User: How does a small protein grip a surface that mixes exposed aromatic rings, open strand edges and charged side chains? The target is an Htaa domain-containing protein from Salinibacterium hongtaonis, and the binder has 85 residues.

Target: MSETIASTGESPSIGTGLAWGVKDSFLRYITTMPGGSATTSGDATTTRDGSFYFATADQSGFDTTALTGTIKFSGRINFVGHFGALSVSLVDPWLILDSEGGSLSVEWGTGPESRSEIVRVIPDAPVAAGSVLAWRAAETFLSPLAVAQFNSVYRAGEPFAPLAIRVLR

Starting binder: NKKELYDKLKKYLDIVKKKIIDALKKNKDSKKTITFTGNGKYIDEDDDGDWTEKNGTYTYSSTFDLDVLLDPFKFLKKLLEKLEQ

A model of the two together, with the target as the first chain:
Amino acid sequence: MSETIASTGESPSIGTGLAWGVKDSFLRYITTMPGGSATTSGDATTTRDGSFYFATADQSGFDTTALTGTIKFSGRINFVGHFGALSVSLVDPWLILDSEGGSLSVEWGTGPESRSEIVRVIPDAPVAAGSVLAWRAAETFLSPLAVAQFNSVYRAGEPFAPLAIRVLR
Amino acid sequence: NKKELYDKLKKYLDIVKKKIIDALKKNKDSKKTITFTGNGKYIDEDDDGDWTEKNGTYTYSSTFDLDVLLDPFKFLKKLLEKLEQ
Repeated sequence: MSETIASTGESPSIGTGLAWGVKDSFLRYITTMPGGSATTSGDATTTRDGSFYFATADQSGFDTTALTGTIKFSGRINFVGHFGALSVSLVDPWLILDSEGGSLSVEWGTGPESRSEIVRVIPDAPVAAGSVLAWRAAETFLSPLAVAQFNSVYRAGEPFAPLAIRVLR
Repeated sequence: NKKELYDKLKKYLDIVKKKIIDALKKNKDSKKTITFTGNGKYIDEDDDGDWTEKNGTYTYSSTFDLDVLLDPFKFLKKLLEKLEQ
């Protein structure tokens, strides 16, 4: 088996970050309506399968042995529909894991004080993958604090897309 | 200008509802696949789970139950209710 060799001219490997589909039915609604869009900016990028990637901004507050602490990600998704009448921004997700589970918070686009929890997180067991510790599909459930941000279409506890999380070991 | 926005969205709701009903009449099976095309920067994942940044044209397909087309009503209806406040 030949080793994959990164060559000049290929994009660099990205070892860490957060990949998240948010909510399939919300993305379906936004992307299929006339005038709807989902765009990324800053350190956020679309994945090949239509999810969103956020770059790691700071994992210094995370203990990779205890699997507790805070991992900060950066980047922005803007969802727009109905000619601007529907607008939702998700900015700079922060993941907090502890012994009882997890929490993902975002800024909602009106500045740093808009930060609040978007989903509760129930992490699966992570696996080591070279220099990286990875959760492939941490389940998420809509936080009661985020219900109004989605115009109360989803109830608290509604399953949202799982998180794929990779951190440096 | 809230009234004008409200009237525009309400009219759009009626149009979307008709389109969904027409689509359901034409499709007997409960599933539909839509292929999306993107262009520009994107993240790809290899078999080892490593992420790489790439640039170019990519496609992905999403398969969903046809009744998911009713989700636009939920969001639009809630938005109209918000504008009535």

Model: It has to cover the rings while leaving polar groups with partners or water. All structures and binding effects here are computed predictions, not experimental findings.

User: The first variant changes binder Glu45 to Ala, Glu53 to Ser, Tyr58 to Phe and Asp71 to Gly. On the target, these respectively pair with Arg136, hydrogen-bond to Ser11, rest on Thr46 and Arg48, and graze Ser25. Is predicted binding better or worse?

Model: Worse. Ser53 reaches target Ile14, but the salt bridge and hydrogen bond disappear and Phe58 makes only faint contact. Those losses probably add up.

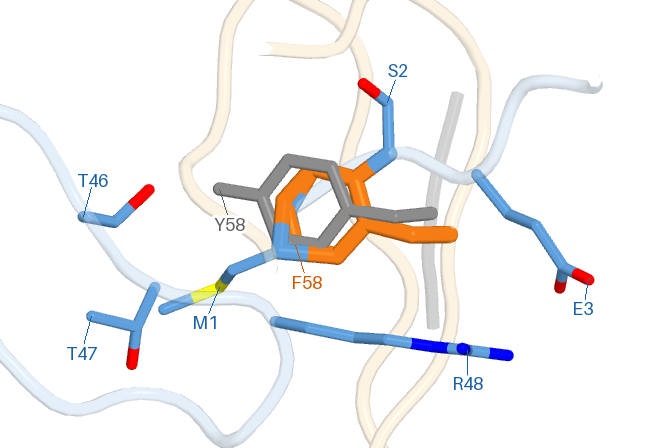
Tyr58 to Phe near target Thr46, Thr47 and Arg48, with the old side chain gray, the new one orange and target residues blue. Throughout, dashed lines are the polar contacts of just the one model drawn; the discussion ignores those that don't recur across predictions.

User: Next come Leu9 to His, Asp50 to Gly, Pro72 to Gln and Phe75 to Tyr. Leu9 touches target His82, Asp50 pairs with Arg166, Pro72 meets Tyr29, and Phe75 sits among Phe26, Tyr29, Val153 and Tyr154. True or false: predicted affinity rises.

Model: False; it stays level. His9 and Gln72 hydrogen-bond to target His82 and Thr32, perhaps offsetting the lost salt bridge, while Tyr75 stays in the aromatic patch.

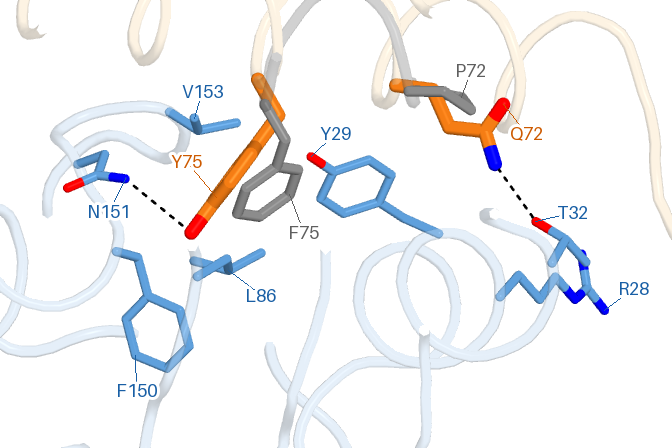
Phe75 to Tyr and Pro72 to Gln near target Tyr29, Thr32 and Val153.

User: Take Lys8 to Arg, on the first helix against target Phe83, with Glu45 to Arg, Glu53 to Met and Tyr58 to Thr on the strands. Is the predicted effect positive, negative or null?

Model: Negative. Arg8 keeps its contact and Arg45 pairs with target Asp49, but Met53 and Thr58 hardly reach the target. Both variants altering these three strand positions suffer, suggesting that at least one original side chain matters.

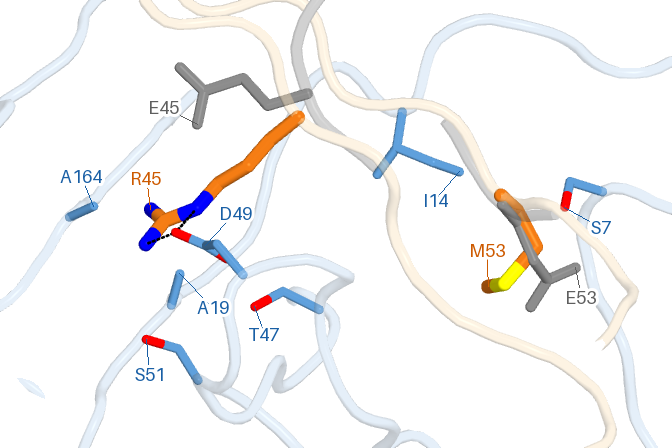
Glu45 to Arg and Glu53 to Met near target Ile14, Ala19 and Asp49.

User: Does Ile34 to Arg, barely reaching target Thr32, plus Phe75 to Leu in the aromatic patch improve or weaken modelled binding?

Model: Neither; it looks about equal. Arg34 stays peripheral, and Leu75 loses target Tyr154 but keeps Phe26, Tyr29 and Val153. Hydrophobic bulk there apparently suffices without a ring.

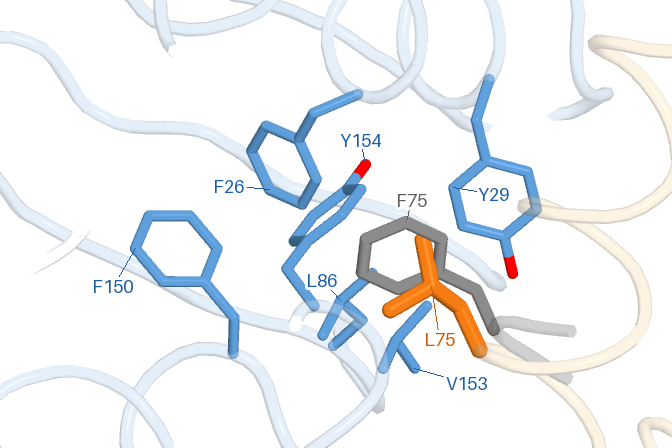
Phe75 to Leu near target Phe26, Tyr29, Val153 and Tyr154.

User: Tyr60 lies on target Asp49 and Gly50, and Leu76 on His82. True or false: Tyr60 to Arg with Leu76 to Pro boosts predicted affinity.

Model: False; it drops. Arg60 keeps only target Gly50. Pro76 still touches His82 and adds Tyr29, but proline may strain the second helix, so either mutation could be responsible.

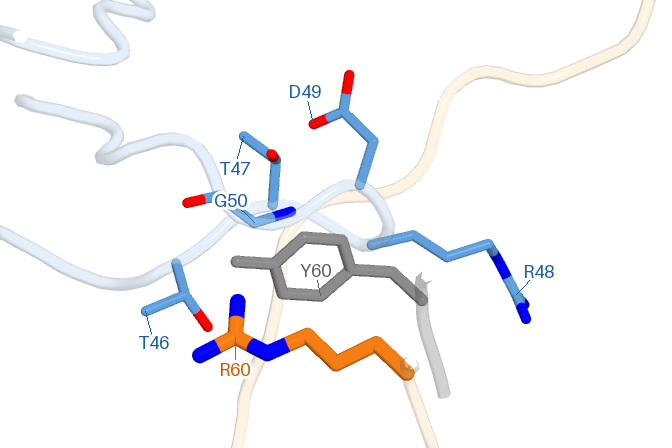
Tyr60 to Arg near target Arg48, Asp49 and Gly50.

User: What is the expected effect of Lys8 to Arg with Lys78 to Tyr? The lysines touch target Phe83 and Asn151, respectively.

Model: Null. Tyr78 keeps the Asn151 contact, while Arg8 finds no steady partner, suggesting that its contact contributes little. The starting design remains the current lead.

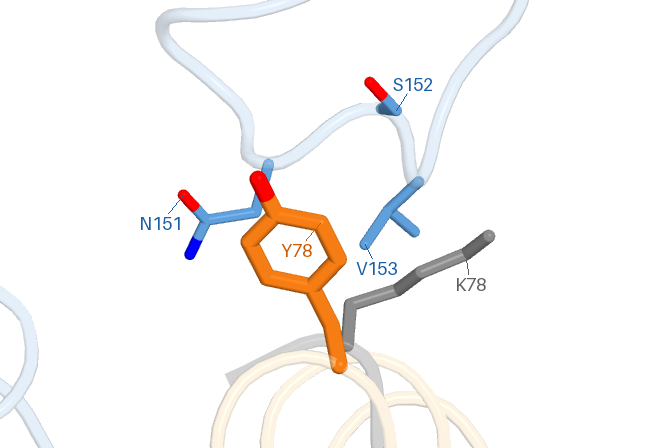
Lys78 to Tyr near target Asn151, Ser152 and Val153.

User: Consider Leu9 to Asn, Thr59 to Glu, Pro72 to Glu and Lys82 to Arg. Leu9 and Pro72 touch target His82 and Tyr29, while Thr59 and Lys82 only brush Arg48 and Asn151. Better or worse in the model?

Model: Far better, and this becomes the current lead. Asn9 hydrogen-bonds to the backbone of target His82 and touches Phe83. Glu59 makes a backbone hydrogen bond with Arg48, Arg82 bonds to Asn151, and Glu72 stays on Tyr29. The added hydrogen bonds and a helix freed of proline plausibly help, though no mutation is isolated.

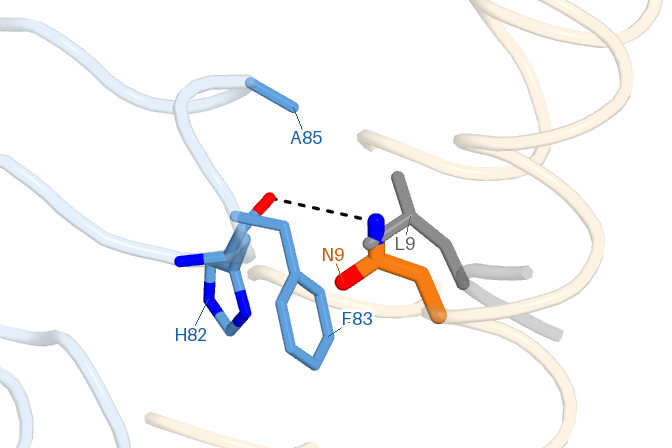
Leu9 to Asn near target His82, Phe83 and Ala85.

User: Now Lys8 to Ile, Trp51 to Leu, Glu72 to Leu and Lys78 to His. Trp51 spans target Ile14, Thr16 through Ala19, Tyr53, Ala164 and Arg166. The others meet Phe83, Tyr29 and, faintly, Asn151. True or false: computed affinity improves.

Model: False; it falls. Leu51 keeps the backbone bond to target Ile14, but otherwise reaches only Tyr53 and Arg166, and Asn9 loses its contacts. Leucine probably cannot cover the surface that the broad indole ring does.

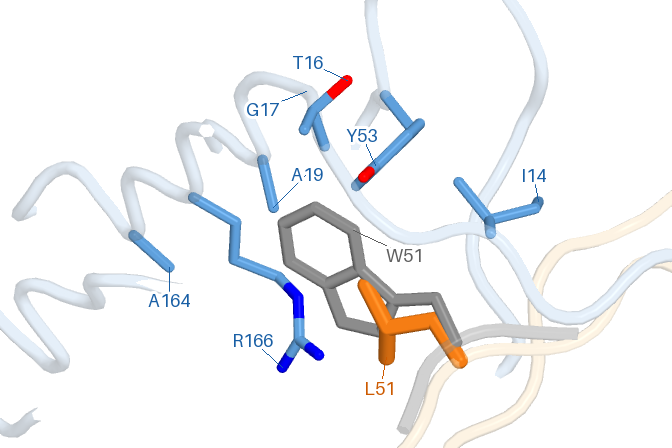
Trp51 to Leu near target Ile14, Ala19, Tyr53 and Arg166.

User: On the strands, take Tyr42 to Trp, Glu59 to Gln, Tyr60 to Met and Ser62 to Tyr. The first three contact target Arg48, Tyr60 also covers Asp49 and Gly50, and Ser62 touches Arg28. Which way does predicted affinity move?

Model: Sharply down. No reliable bound arrangement emerges, so contacts cannot explain it. Added bulk or the loss of Tyr60 might disturb the fit.

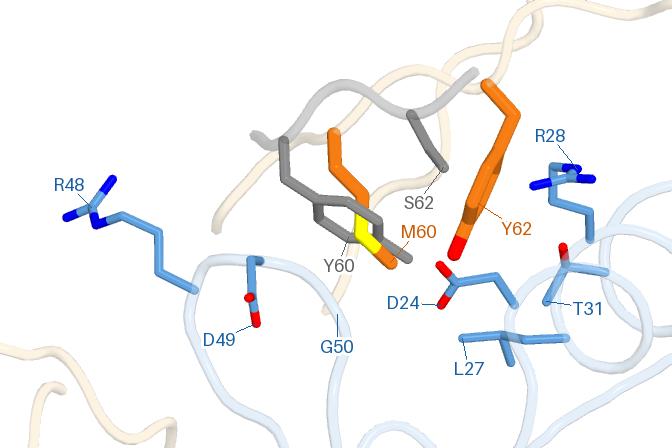
Tyr60 to Met and Ser62 to Tyr near target Arg28, Arg48 and Asp49.

User: Tyr12 rests on target Met33 and Pro34, while Asp71 hydrogen-bonds to Ser25 and Tyr154. Do Tyr12 to Glu and Asp71 to Val help or hurt predicted binding?

Model: They help, and both join the current lead. Glu12 touches target Phe83, Val71 settles on Tyr29, and binder Asp65 gains a salt bridge with Arg28. Valine may suit that ring by offering nonpolar surface, which the earlier glycine lacks.

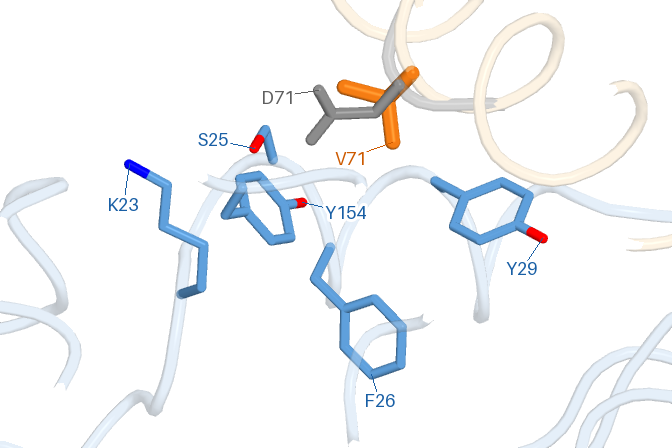
Asp71 to Val near target Ser25, Tyr29 and Tyr154.

User: Leu5 sits on target Phe83 and Ala85, and Asp65 has that new salt bridge. True or false: Leu5 to Phe with Asp65 to Ser raises expected affinity.

Model: False; it plunges. Ser65 has no stable partner. Phe5 adds target His82, but binder Asn9 and Glu12 slip off Phe83. Both crowding and the lost charge pair are plausible causes.

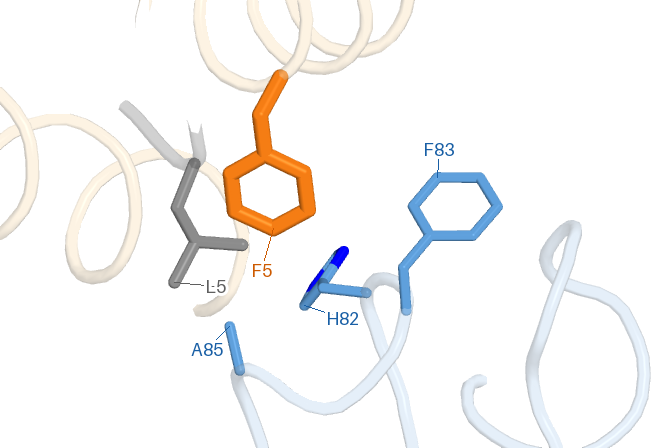
Leu5 to Phe near target His82, Phe83 and Ala85.

User: What about Lys8 to Glu, Asp46 to Phe, Asp50 to Tyr and Val68 to Ile? Lys8 touches target Phe83, Asp46 has no steady contact, Asp50 pairs with Arg166, and Val68 meets Arg28 and Tyr29. Is the modelled effect positive, negative or null?

Model: Negative. Glu8 keeps target Phe83, Ile68 adds Ser25, Phe46 finds nothing and Tyr50 only skims the surface. The salt bridge is lost, but so it is in the neutral Gly50 variant, leaving the cause unclear.

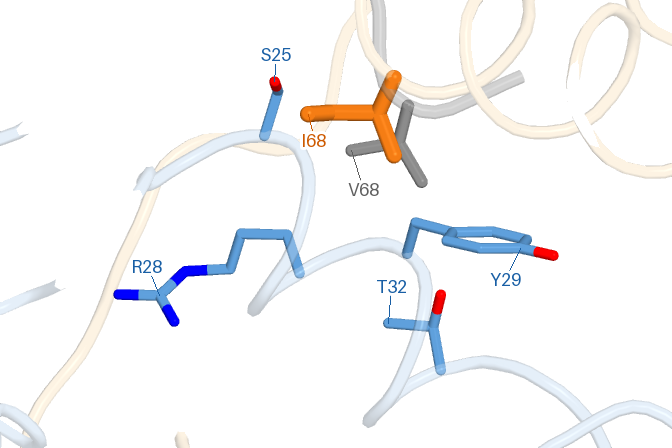
Val68 to Ile near target Ser25, Arg28 and Tyr29.

User: With Tyr60 on target Asp49 and Gly50, and Val68 on Arg28 and Tyr29, is Tyr60 to Asp plus Val68 to Phe predicted to bind better or worse?

Model: Far worse. Asp60 hardly touches the target, perhaps repelled by its Asp49. Phe68 keeps both neighbors, but binder Asp65 loses its salt bridge, possibly through crowding.

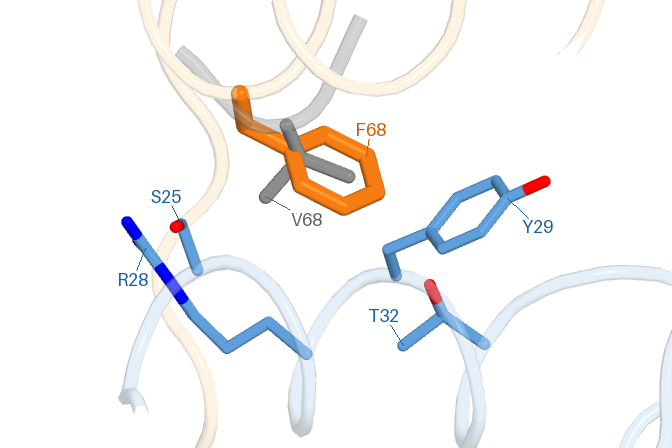
Val68 to Phe near target Arg28, Tyr29 and Thr32.

User: Take Asn9 to Ser, Phe36 to Met, Trp51 to Asp and Leu79 to Asn. Asn9 touches target Phe83, Phe36 meets Thr31, Trp51 covers its broad patch, and Leu79 lies on His82 and Ala85. True or false: predicted affinity increases.

Model: False; it drops steeply, and the model cannot place the binder with confidence. Turning two hydrophobic contact residues polar is a likely cause, though there are no contacts to confirm it.

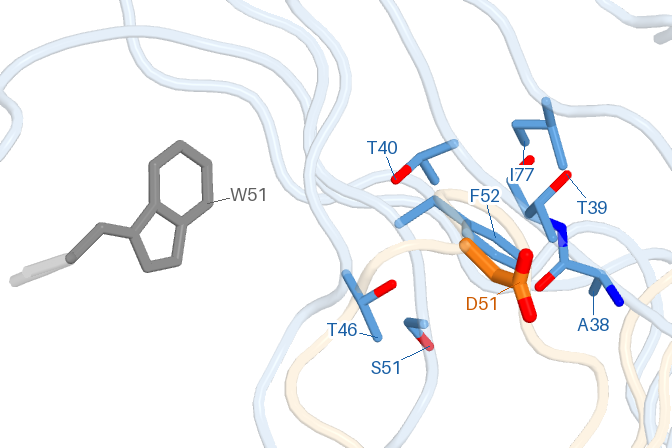
Trp51 to Asp, with the variant laid onto the earlier design's pose, near target Thr46, Ser51 and Phe52.

User: Phe64 touches target Thr32, and Asp67 pairs with Arg28. What is the predicted effect of Phe64 to Arg with Asp67 to Glu?

Model: Positive, and both are kept. Arg64 stays against target Thr32 and adds a hydrogen bond. Glu67 holds the salt bridge and reaches Ser25, although it nears the like-charged Asp24. Long polar side chains seem to suit this edge of the target helix.

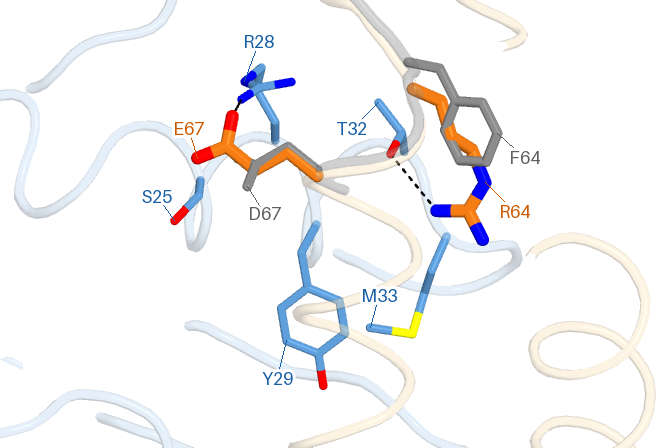
Asp67 to Glu and Phe64 to Arg near target Ser25, Arg28 and Thr32.

User: Which design is best overall, and what does this target want?

Model: That last variant, predicted to bind far better than the start, with a confidently modelled interface. It carries Asn9, Glu12, Glu59, Arg64, Glu67, Val71, Glu72 and Arg82.

Final binder: NKKELYDKNKKELDIVKKKIIDALKKNKDSKKTITFTGNGKYIDEDDDGDWTEKNGTYEYSSTRDLEVLLVEFKFLKKLLERLEQ

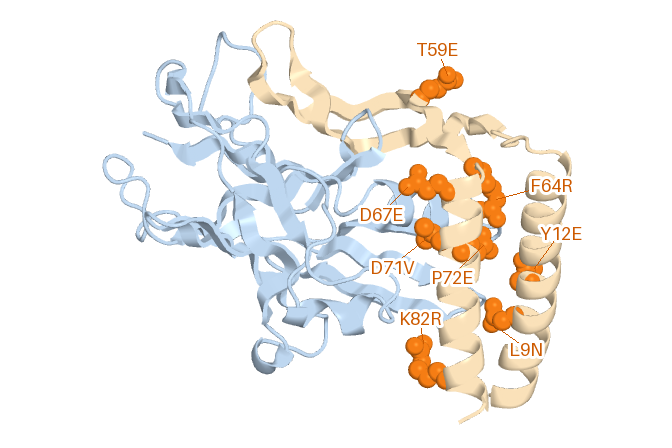
The final complex, with the target pale blue, the binder pale orange and side chains that differ from the start as orange spheres.

The predictions favor strands that hold on through both backbone and broad rings: binder Ile43 pairing with target Thr46 and Arg48, Trp51 spread over Ala19, Tyr53 and Arg166, and Tyr58 and Tyr60 along the Arg48 to Gly50 turn.

On the helices, they favor hydrophobic cover: binder Val68, Val71 and Phe75 around target Tyr29, with Leu or Tyr apparently tolerated at 75, and Leu5, Leu76 and Leu79 along target His82 to Ala85. Around these, they favor hydrogen-bonding side chains at binder positions 9, 64 and 82, and acids at 65 and 67 facing target Arg28.

They argue against shrinking Trp51, replacing Tyr58 or Tyr60, enlarging Leu5 or Val68, and placing proline in the second helix. Since every variant combines mutations, each of these preferences remains an inference.